# Editing a minibinder against a Flavobacteriaceae helix-turn-helix protein

The target was a helix-turn-helix type 11 domain-containing protein from Flavobacteriaceae, and the sequence used may represent one domain of it. The binding site was mostly helical, running from a basic stretch across a hydrophobic patch to a more polar region near the C-terminus.

Target sequence: MTTTNRKISQRKKVLDYLKNNIATGTMVCDAIGITQKSFTRIKRDLEKIGLLAEVKKKRCENTNRLAWYLTTNNDLVTEINNPY

Starting binder: DEEEREELEDIIALADAAIENVNHLISKGEPEEFIHSTALRMVREIAKKVAKASRGLRAFANRVIGEAGGMSIPQFLAALAEIKRQIQEYLAQ

In silico complex, binder last:
């Protein structure tokens, strides 16, 4: 029995949340309870791999400041990253 | 070591997501060239993270990186699955 499966990684939490929620980094941090620093690292990693994409830049609901809304939804990521 | 274990467990989650993404692209009938370039990128970046995270898996990870350029789409999927298996075996010892 491995105990490693009982803990959900922060990367998996971010992936799961952004699969169904188009949100800013601040909104993700507020929703799943991770730090901005952790989110920034996770976003960079996921974006570099190609699993996360920036959808649009608009006023964030939580901060009222301009920020990128993000997604890990496979359909949306494909649509954004497909050169056509 | 706790830091190594946490990072390697995170990489397993990335490999799972990559497999899901590549399979999704295939199921949608995306152009083969797009699927190939996407999968190649994912395999190389994930293997780089393994090499940085663990000295014990570095030789394995470097082999994957070196071989990736010649892989087919099925081989990319197999490589992602093999990355997971190697990490799981390494963590079990």
């Amino acid at each position: 029995m491995t105990t490693t499966n009982r803990k959900i990684s922060q990367r998996k939490k971010v992936l799961d949340y952004l699969k169904n929620n188009i949100a800013t980094g601040t909104m993700v941090c507020d929703a799943i309870g991770i730090t901005q620093k952790s989110f920034t690292r996770i976003k960079r990693d996921l974006e570099k791999i190609g699993l996360l994409a920036e959808v649009k830049k608009k006023r964030c609901e939580n901060t009222n400041r301009l920020a990128w809304y993000l997604t890990t939804n496979n359909d949306l990521v494909t649509e954004i990253n497909n050169p056509y | 070591d706790e830091e190594e274990r946490e990072e390697l467990e995170d990489i397993i989650a990335l490999a799972d997501a990559a497999i899901e993404n590549v399979n999704h692209l295939i199921s949608k009938g995306e152009p083969e060239e797009f699927i190939h370039s996407t999968a190649l990128r994912m395999v190389r970046e994930i293997a780089k993270k393994v090499a940085k995270a663990s000295r014990g898996l570095r030789a394995f990870a470097n082999r994957v990186i070196g071989e990736a350029g010649g892989m087919s789409i099925p081989q990319f999927l197999a490589a992602l699955a093999e990355i997971k298996r190697q990490i799981q075996e390494y963590l079990a010892q």

The binder, a 93-residue miniprotein, met the site with its first two helices and the loop between them. Each trial edited the current lead, meaning the best design up to that point. All structures and binding effects described here were computed rather than measured.

Trial 1. N21F was predicted to bind more tightly than the starting design. In the binder's first helix, Asn21 had rested against target Leu51 and hydrogen-bonded to Asn74. Phenylalanine gave up that bond but lay against both residues and reached target Val77, suggesting that a ring covered this partly hydrophobic surface better. Binder Pro31 also gained contact with target Tyr84. The edit was carried forward.

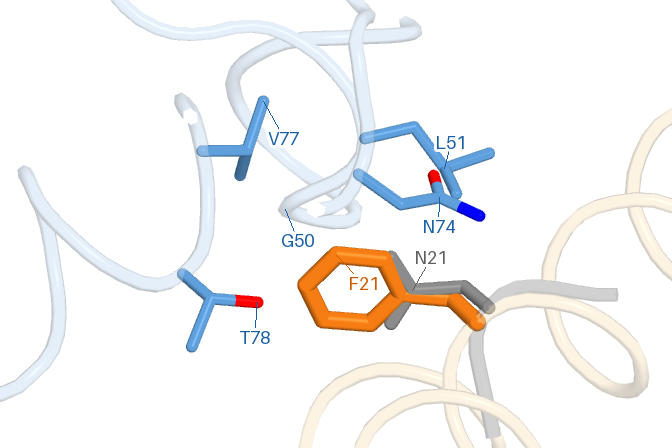
N21F beside target Leu51, Asn74 and Val77, with the old side chain in gray, the new one in orange and target residues in blue. Throughout, dashed lines are the polar contacts of just the one model drawn; the text goes by what most predictions agree on, which may be fewer bonds.

Trial 2. I46W underperformed the current lead in silico and was dropped. Ile46, in the binder's second helix, only grazed target Ile49, and tryptophan did no more. Meanwhile, binder Leu14, Ala17 and Phe34 lost their respective contacts with target Ile49, Leu51 and Pro83. The bulky ring may have disturbed how the helices sat on the target.

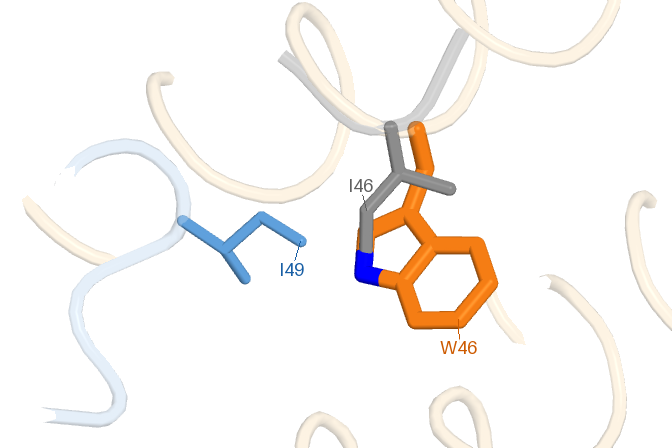
I46W next to target Ile49.

Trial 3. With D10R and F34H, predicted binding was far weaker. Asp10, in the binder's first helix, had formed a salt bridge with target Arg11, whereas arginine put a positive charge near both Arg11 and Lys7. In the second helix, histadine traded Phe34's contacts with target Asn81 and Pro83 for contact with Thr78 and a hydrogen bond to Asn82. Binder Ala17 also lost its contact with target Leu51, and binder Glu30 its bond to Asn82. Charge repulsion was a plausible cause, though neither edit was tested alone. Both were discarded.

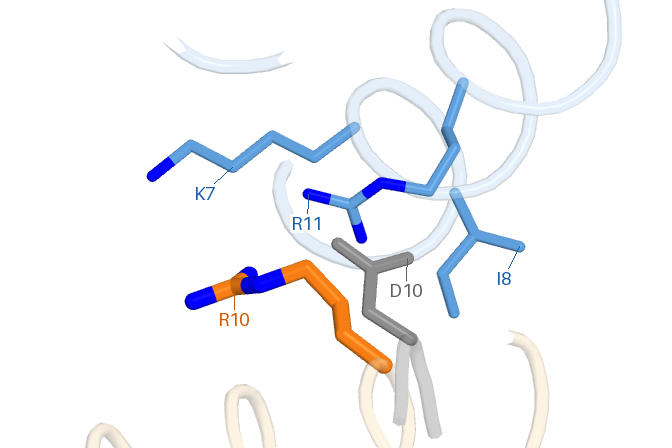
D10R near target Lys7, Ile8 and Arg11.

Trial 4. E6V with F34V left predicted binding about the same, and the current lead stayed. Glu6, in the binder's first helix, had only brushed target Lys7, so little was lost there. Binder Val34 still met target Asn82 but no longer reached Asn81 or Pro83, and the binder's loop lost contacts with target Asn82 and Tyr84. This end of the interface appeared to tolerate looser packing.

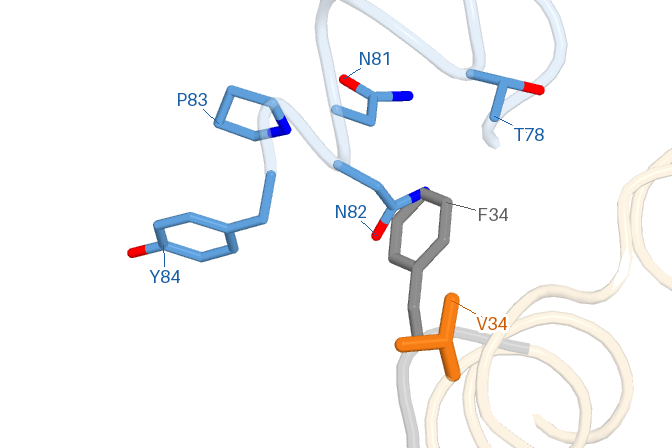
F34V facing target Asn81, Asn82 and Pro83.

Trial 5. The pair D10T and A17G was computed to be unfavorable and was set aside. Binder Thr10 stayed against target Arg11 without the salt bridge. Further along the first helix, glycine removed the methyl group that Ala17 had placed on target Leu51. Binder Glu6 and Glu9 gained contact with target Thr4, while the loop lost Tyr84. Reduced hydrophobic packing at position 17 may have mattered, but the two edits' effects could not be separated.

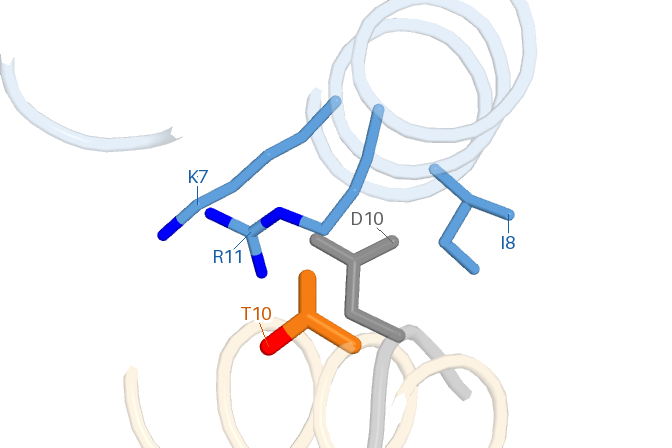
D10T alongside target Lys7, Ile8 and Arg11.

Trial 6. E7A and A17Y together performed much like the current lead in silico. Binder Glu7, salt-bridged in the starting model, had no steady partner in the current lead, and alanine had none either. Binder Tyr17 kept target Leu51, added Leu15 and hydrogen-bonded to Asp16, while binder Asp10 lost its packing against target Arg11. There seemed to be room for a large side chain at position 17, but the pair offered no net gain and was not kept.

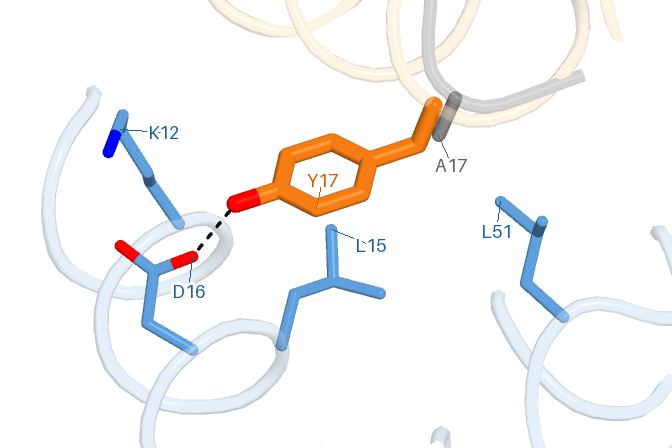
A17Y among target Lys12, Leu15, Asp16 and Leu51.

Trial 7. E6D plus F34Y was computed to be neutral, so neither was retained. The shorter acid at binder position 6 lost a glancing contact with target Lys7. Binder Tyr34 lay on target Asn82, Pro83 and Tyr84, where phenylalanine had covered Asn81 through Pro83, apparently an even exchange.

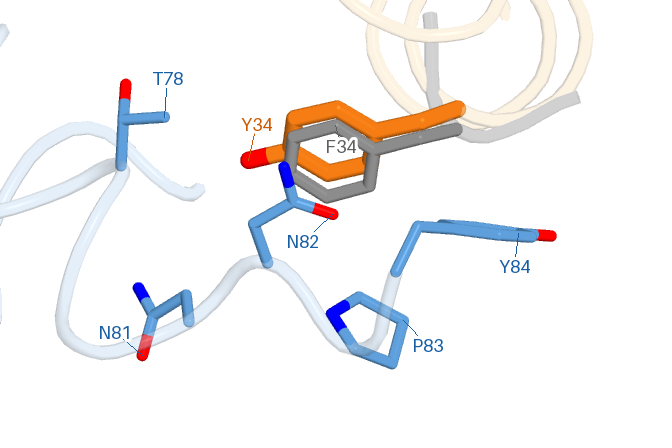
F34Y with target Asn81, Asn82, Pro83 and Tyr84.

Trial 8. F34D alone made no appreciable difference to predicted binding. Aspartate lost all of the ring's steady contacts, and binder Glu30 and Pro31 lost their links to target Asn82 and Tyr84. The contacts did not explain why this cost so little, unless that region contributed less than it appeared to. Phe34 remained in the current lead.

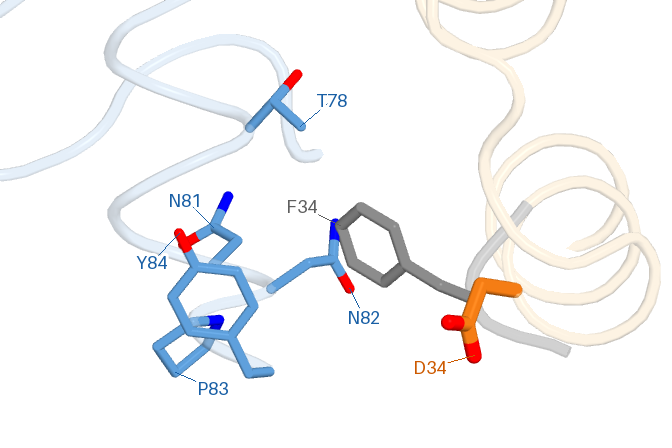
F34D opposite target Asn81, Asn82, Pro83 and Tyr84.

Trial 9. K49D was predicted to bind about as tightly as the current lead and was not adopted. Lys49, in the binder's second helix, had formed a salt bridge with target Asp45, while aspartate merely skimmed target Arg11 and Ile49. Exposed salt bridges compete with water and often add little, which may have been the case here.

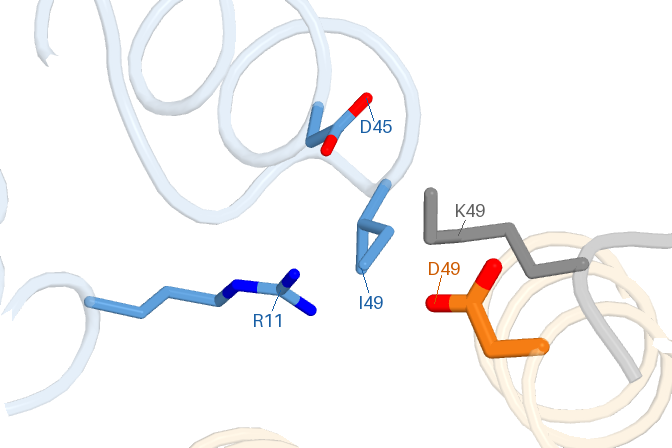
K49D near target Arg11, Asp45 and Ile49.

Trial 10. After K28M and R41K, predicted binding was essentially unchanged. Methionine, at the end of the binder's first helix, gave up a salt bridge to target Asp75. In the second helix, binder Arg41 had hydrogen-bonded to the backbone of target Glu47 and Lys48, and lysine kept only the latter bond. The loop's contact with target Tyr84 also lapsed. None of these seemed essential, and the current lead stood.

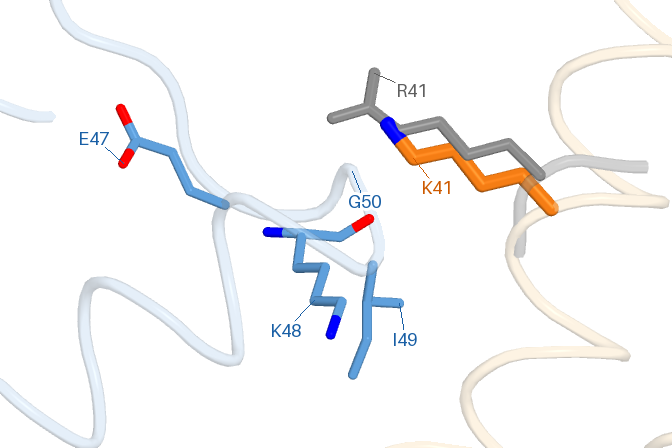
The binder's R41K beside target Glu47, Lys48 and Ile49.

Trial 11. The variant carrying F21N and K28R was predicted to bind more weakly and was rejected. Binder Arg28 preserved the salt bridge to target Asp75. Binder Asn21 regained its hydrogen bond to target Asn74 but lost Leu51 and Val77. Since trial 1 had isolated the opposite swap, removal of the ring was the likelier cause.

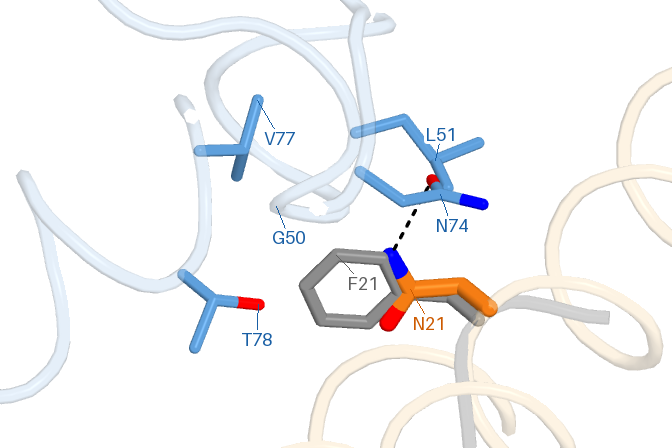
F21N facing target Leu51, Asn74 and Val77.

Trial 12. E6D with F21H roughly matched the current lead in silico and did not replace it. Binder Asp6 formed a salt bridge with target Lys7. Binder His21 lost target Leu51 but stayed against Asn74 and Val77, and both it and binder Glu20 hydrogen-bonded to Asn74. A polar ring that reached Val77 might therefore substitute for phenylalanine, although the new salt bridge could have masked a cost.

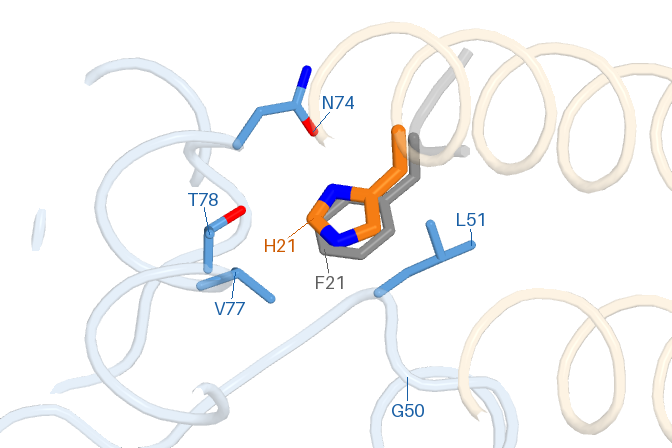
F21H alongside target Leu51, Asn74 and Val77.

Trial 13. R41E had little effect on predicted binding and was not kept. Glutamate could not donate the hydrogen bonds that binder Arg41 had made to the backbone of target Glu47 and Lys48, and it only brushed Lys48. Those bonds again looked dispensable.

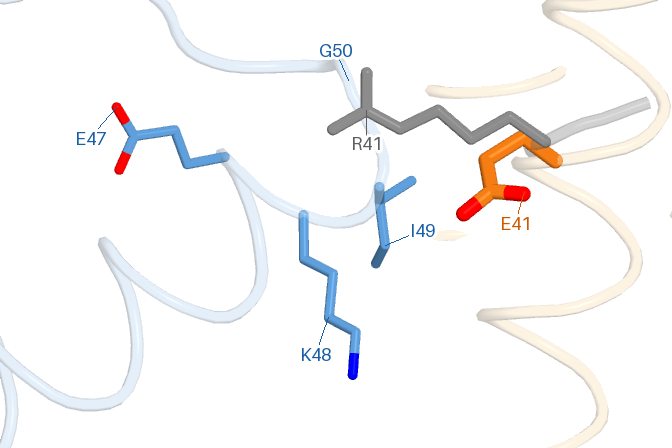
The binder's R41E near target Glu47, Lys48 and Ile49.

Trial 14. P31K and K49L together outperformed the current lead in silico, and both were carried forward. In the binder's loop, lysine rested on target Tyr84 as proline had. Binder Leu49 exchanged the salt bridge to target Asp45 for light contact with Arg11 and Ile49. A nonpolar, helix-friendly residue may have suited the edge of the hydrophobic patch, but the contacts gave no clear explanation and neither edit could be credited alone.

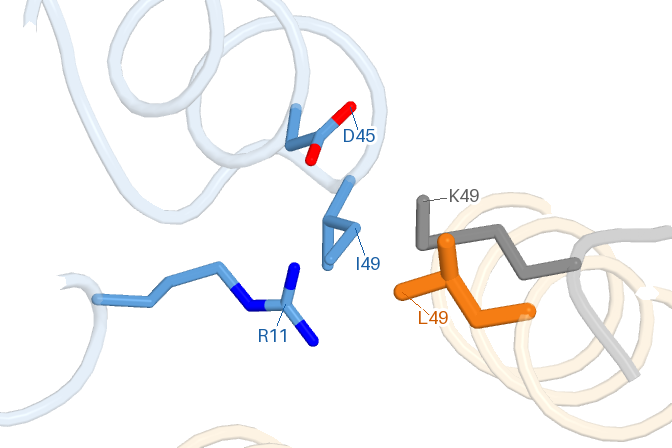
K49L beside target Arg11, Asp45 and Ile49.

Trial 15. D10G with R41V was computed to be favorable, and this variant became the current lead. Glycine gave up binder Asp10's hydrogen bond to target Ser9 and salt bridge to Arg11. Valine lost binder Arg41's backbone bonds and only grazed target Lys48 and Ile49. Elsewhere, binder Glu7 gained a salt bridge to the target's own Arg41, binder Leu49 settled against target Asp45, and binder Glu30 left target Thr78. The smaller side chains may have let the helices seat differently, though each edit's share was unknown.

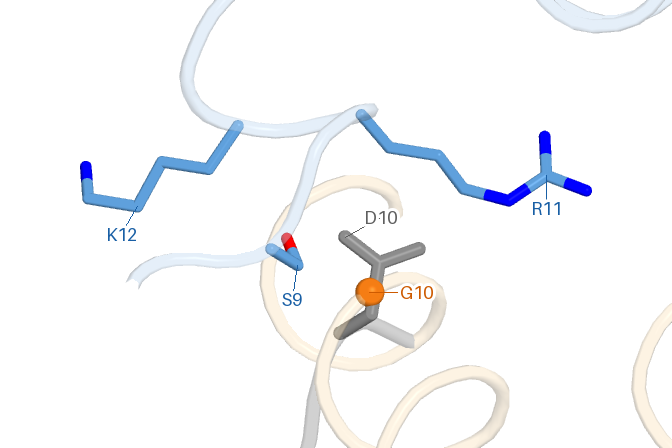
D10G next to target Ser9, Arg11 and Lys12.

Trial 16. E6Q left predicted binding about where it was and was not retained. Binder Glu6 had made faint contact with target Lys7, Ser9 and Gln10, and glutamine just reached Ser9, consistent with a position on the rim of the interface.

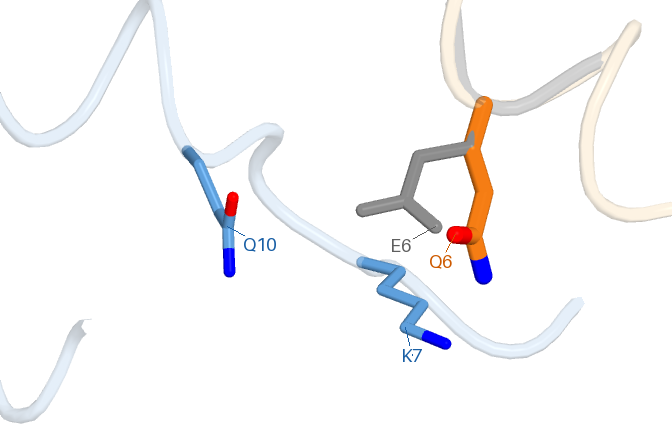
E6Q near target Lys7 and Gln10.

The best design overall came from trial 15 and carried D10G, N21F, P31K, R41V and K49L. It was predicted to bind far more tightly than the start, and its interface was modelled with confidence.

Final binder: DEEEREELEGIIALADAAIEFVNHLISKGEKEEFIHSTALVMVREIAKLVAKASRGLRAFANRVIGEAGGMSIPQFLAALAEIKRQIQEYLAQ

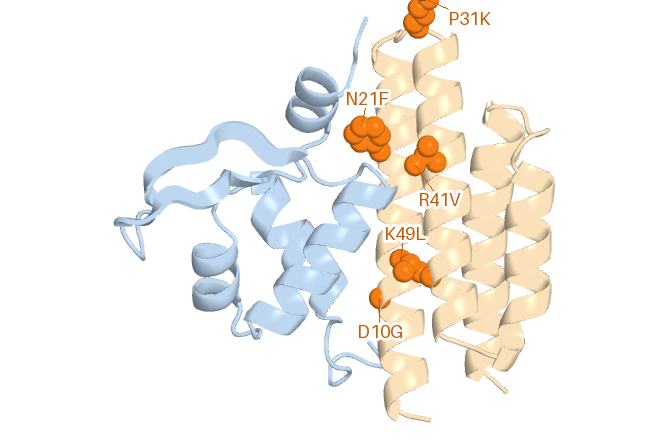
The final complex, with the target in pale blue, the binder in pale orange and side chains that differ from the start as orange spheres.

Against this target, the predictions favored a hydrophobic center with polar contacts around it. Binder Leu14, Ala17, Met42 and Ile46 covered the patch formed by target Leu15, Ile49 and Leu51. The clearest preference was for a ring at binder position 21, lying against target Asn74 and Val77. Around the center, binder Glu7 paired with target Arg11 and Arg41, binder Glu20 with target Lys19, and binder His24 and Lys28 with target Asp75, although individual salt bridges often seemed expendable. On the binder, Lys31 with Leu49 and Gly10 with Val41 were favored as pairs, while positions 6 and 34 accepted varied side chains.

The predictions argued against asparagine at binder position 21, tryptophan at 46, and threonine at 10 combined with glycine at 17. The largest penalty came from arginine at 10 with histidine at 34, which suggested keeping positive charge away from target Lys7 and Arg11.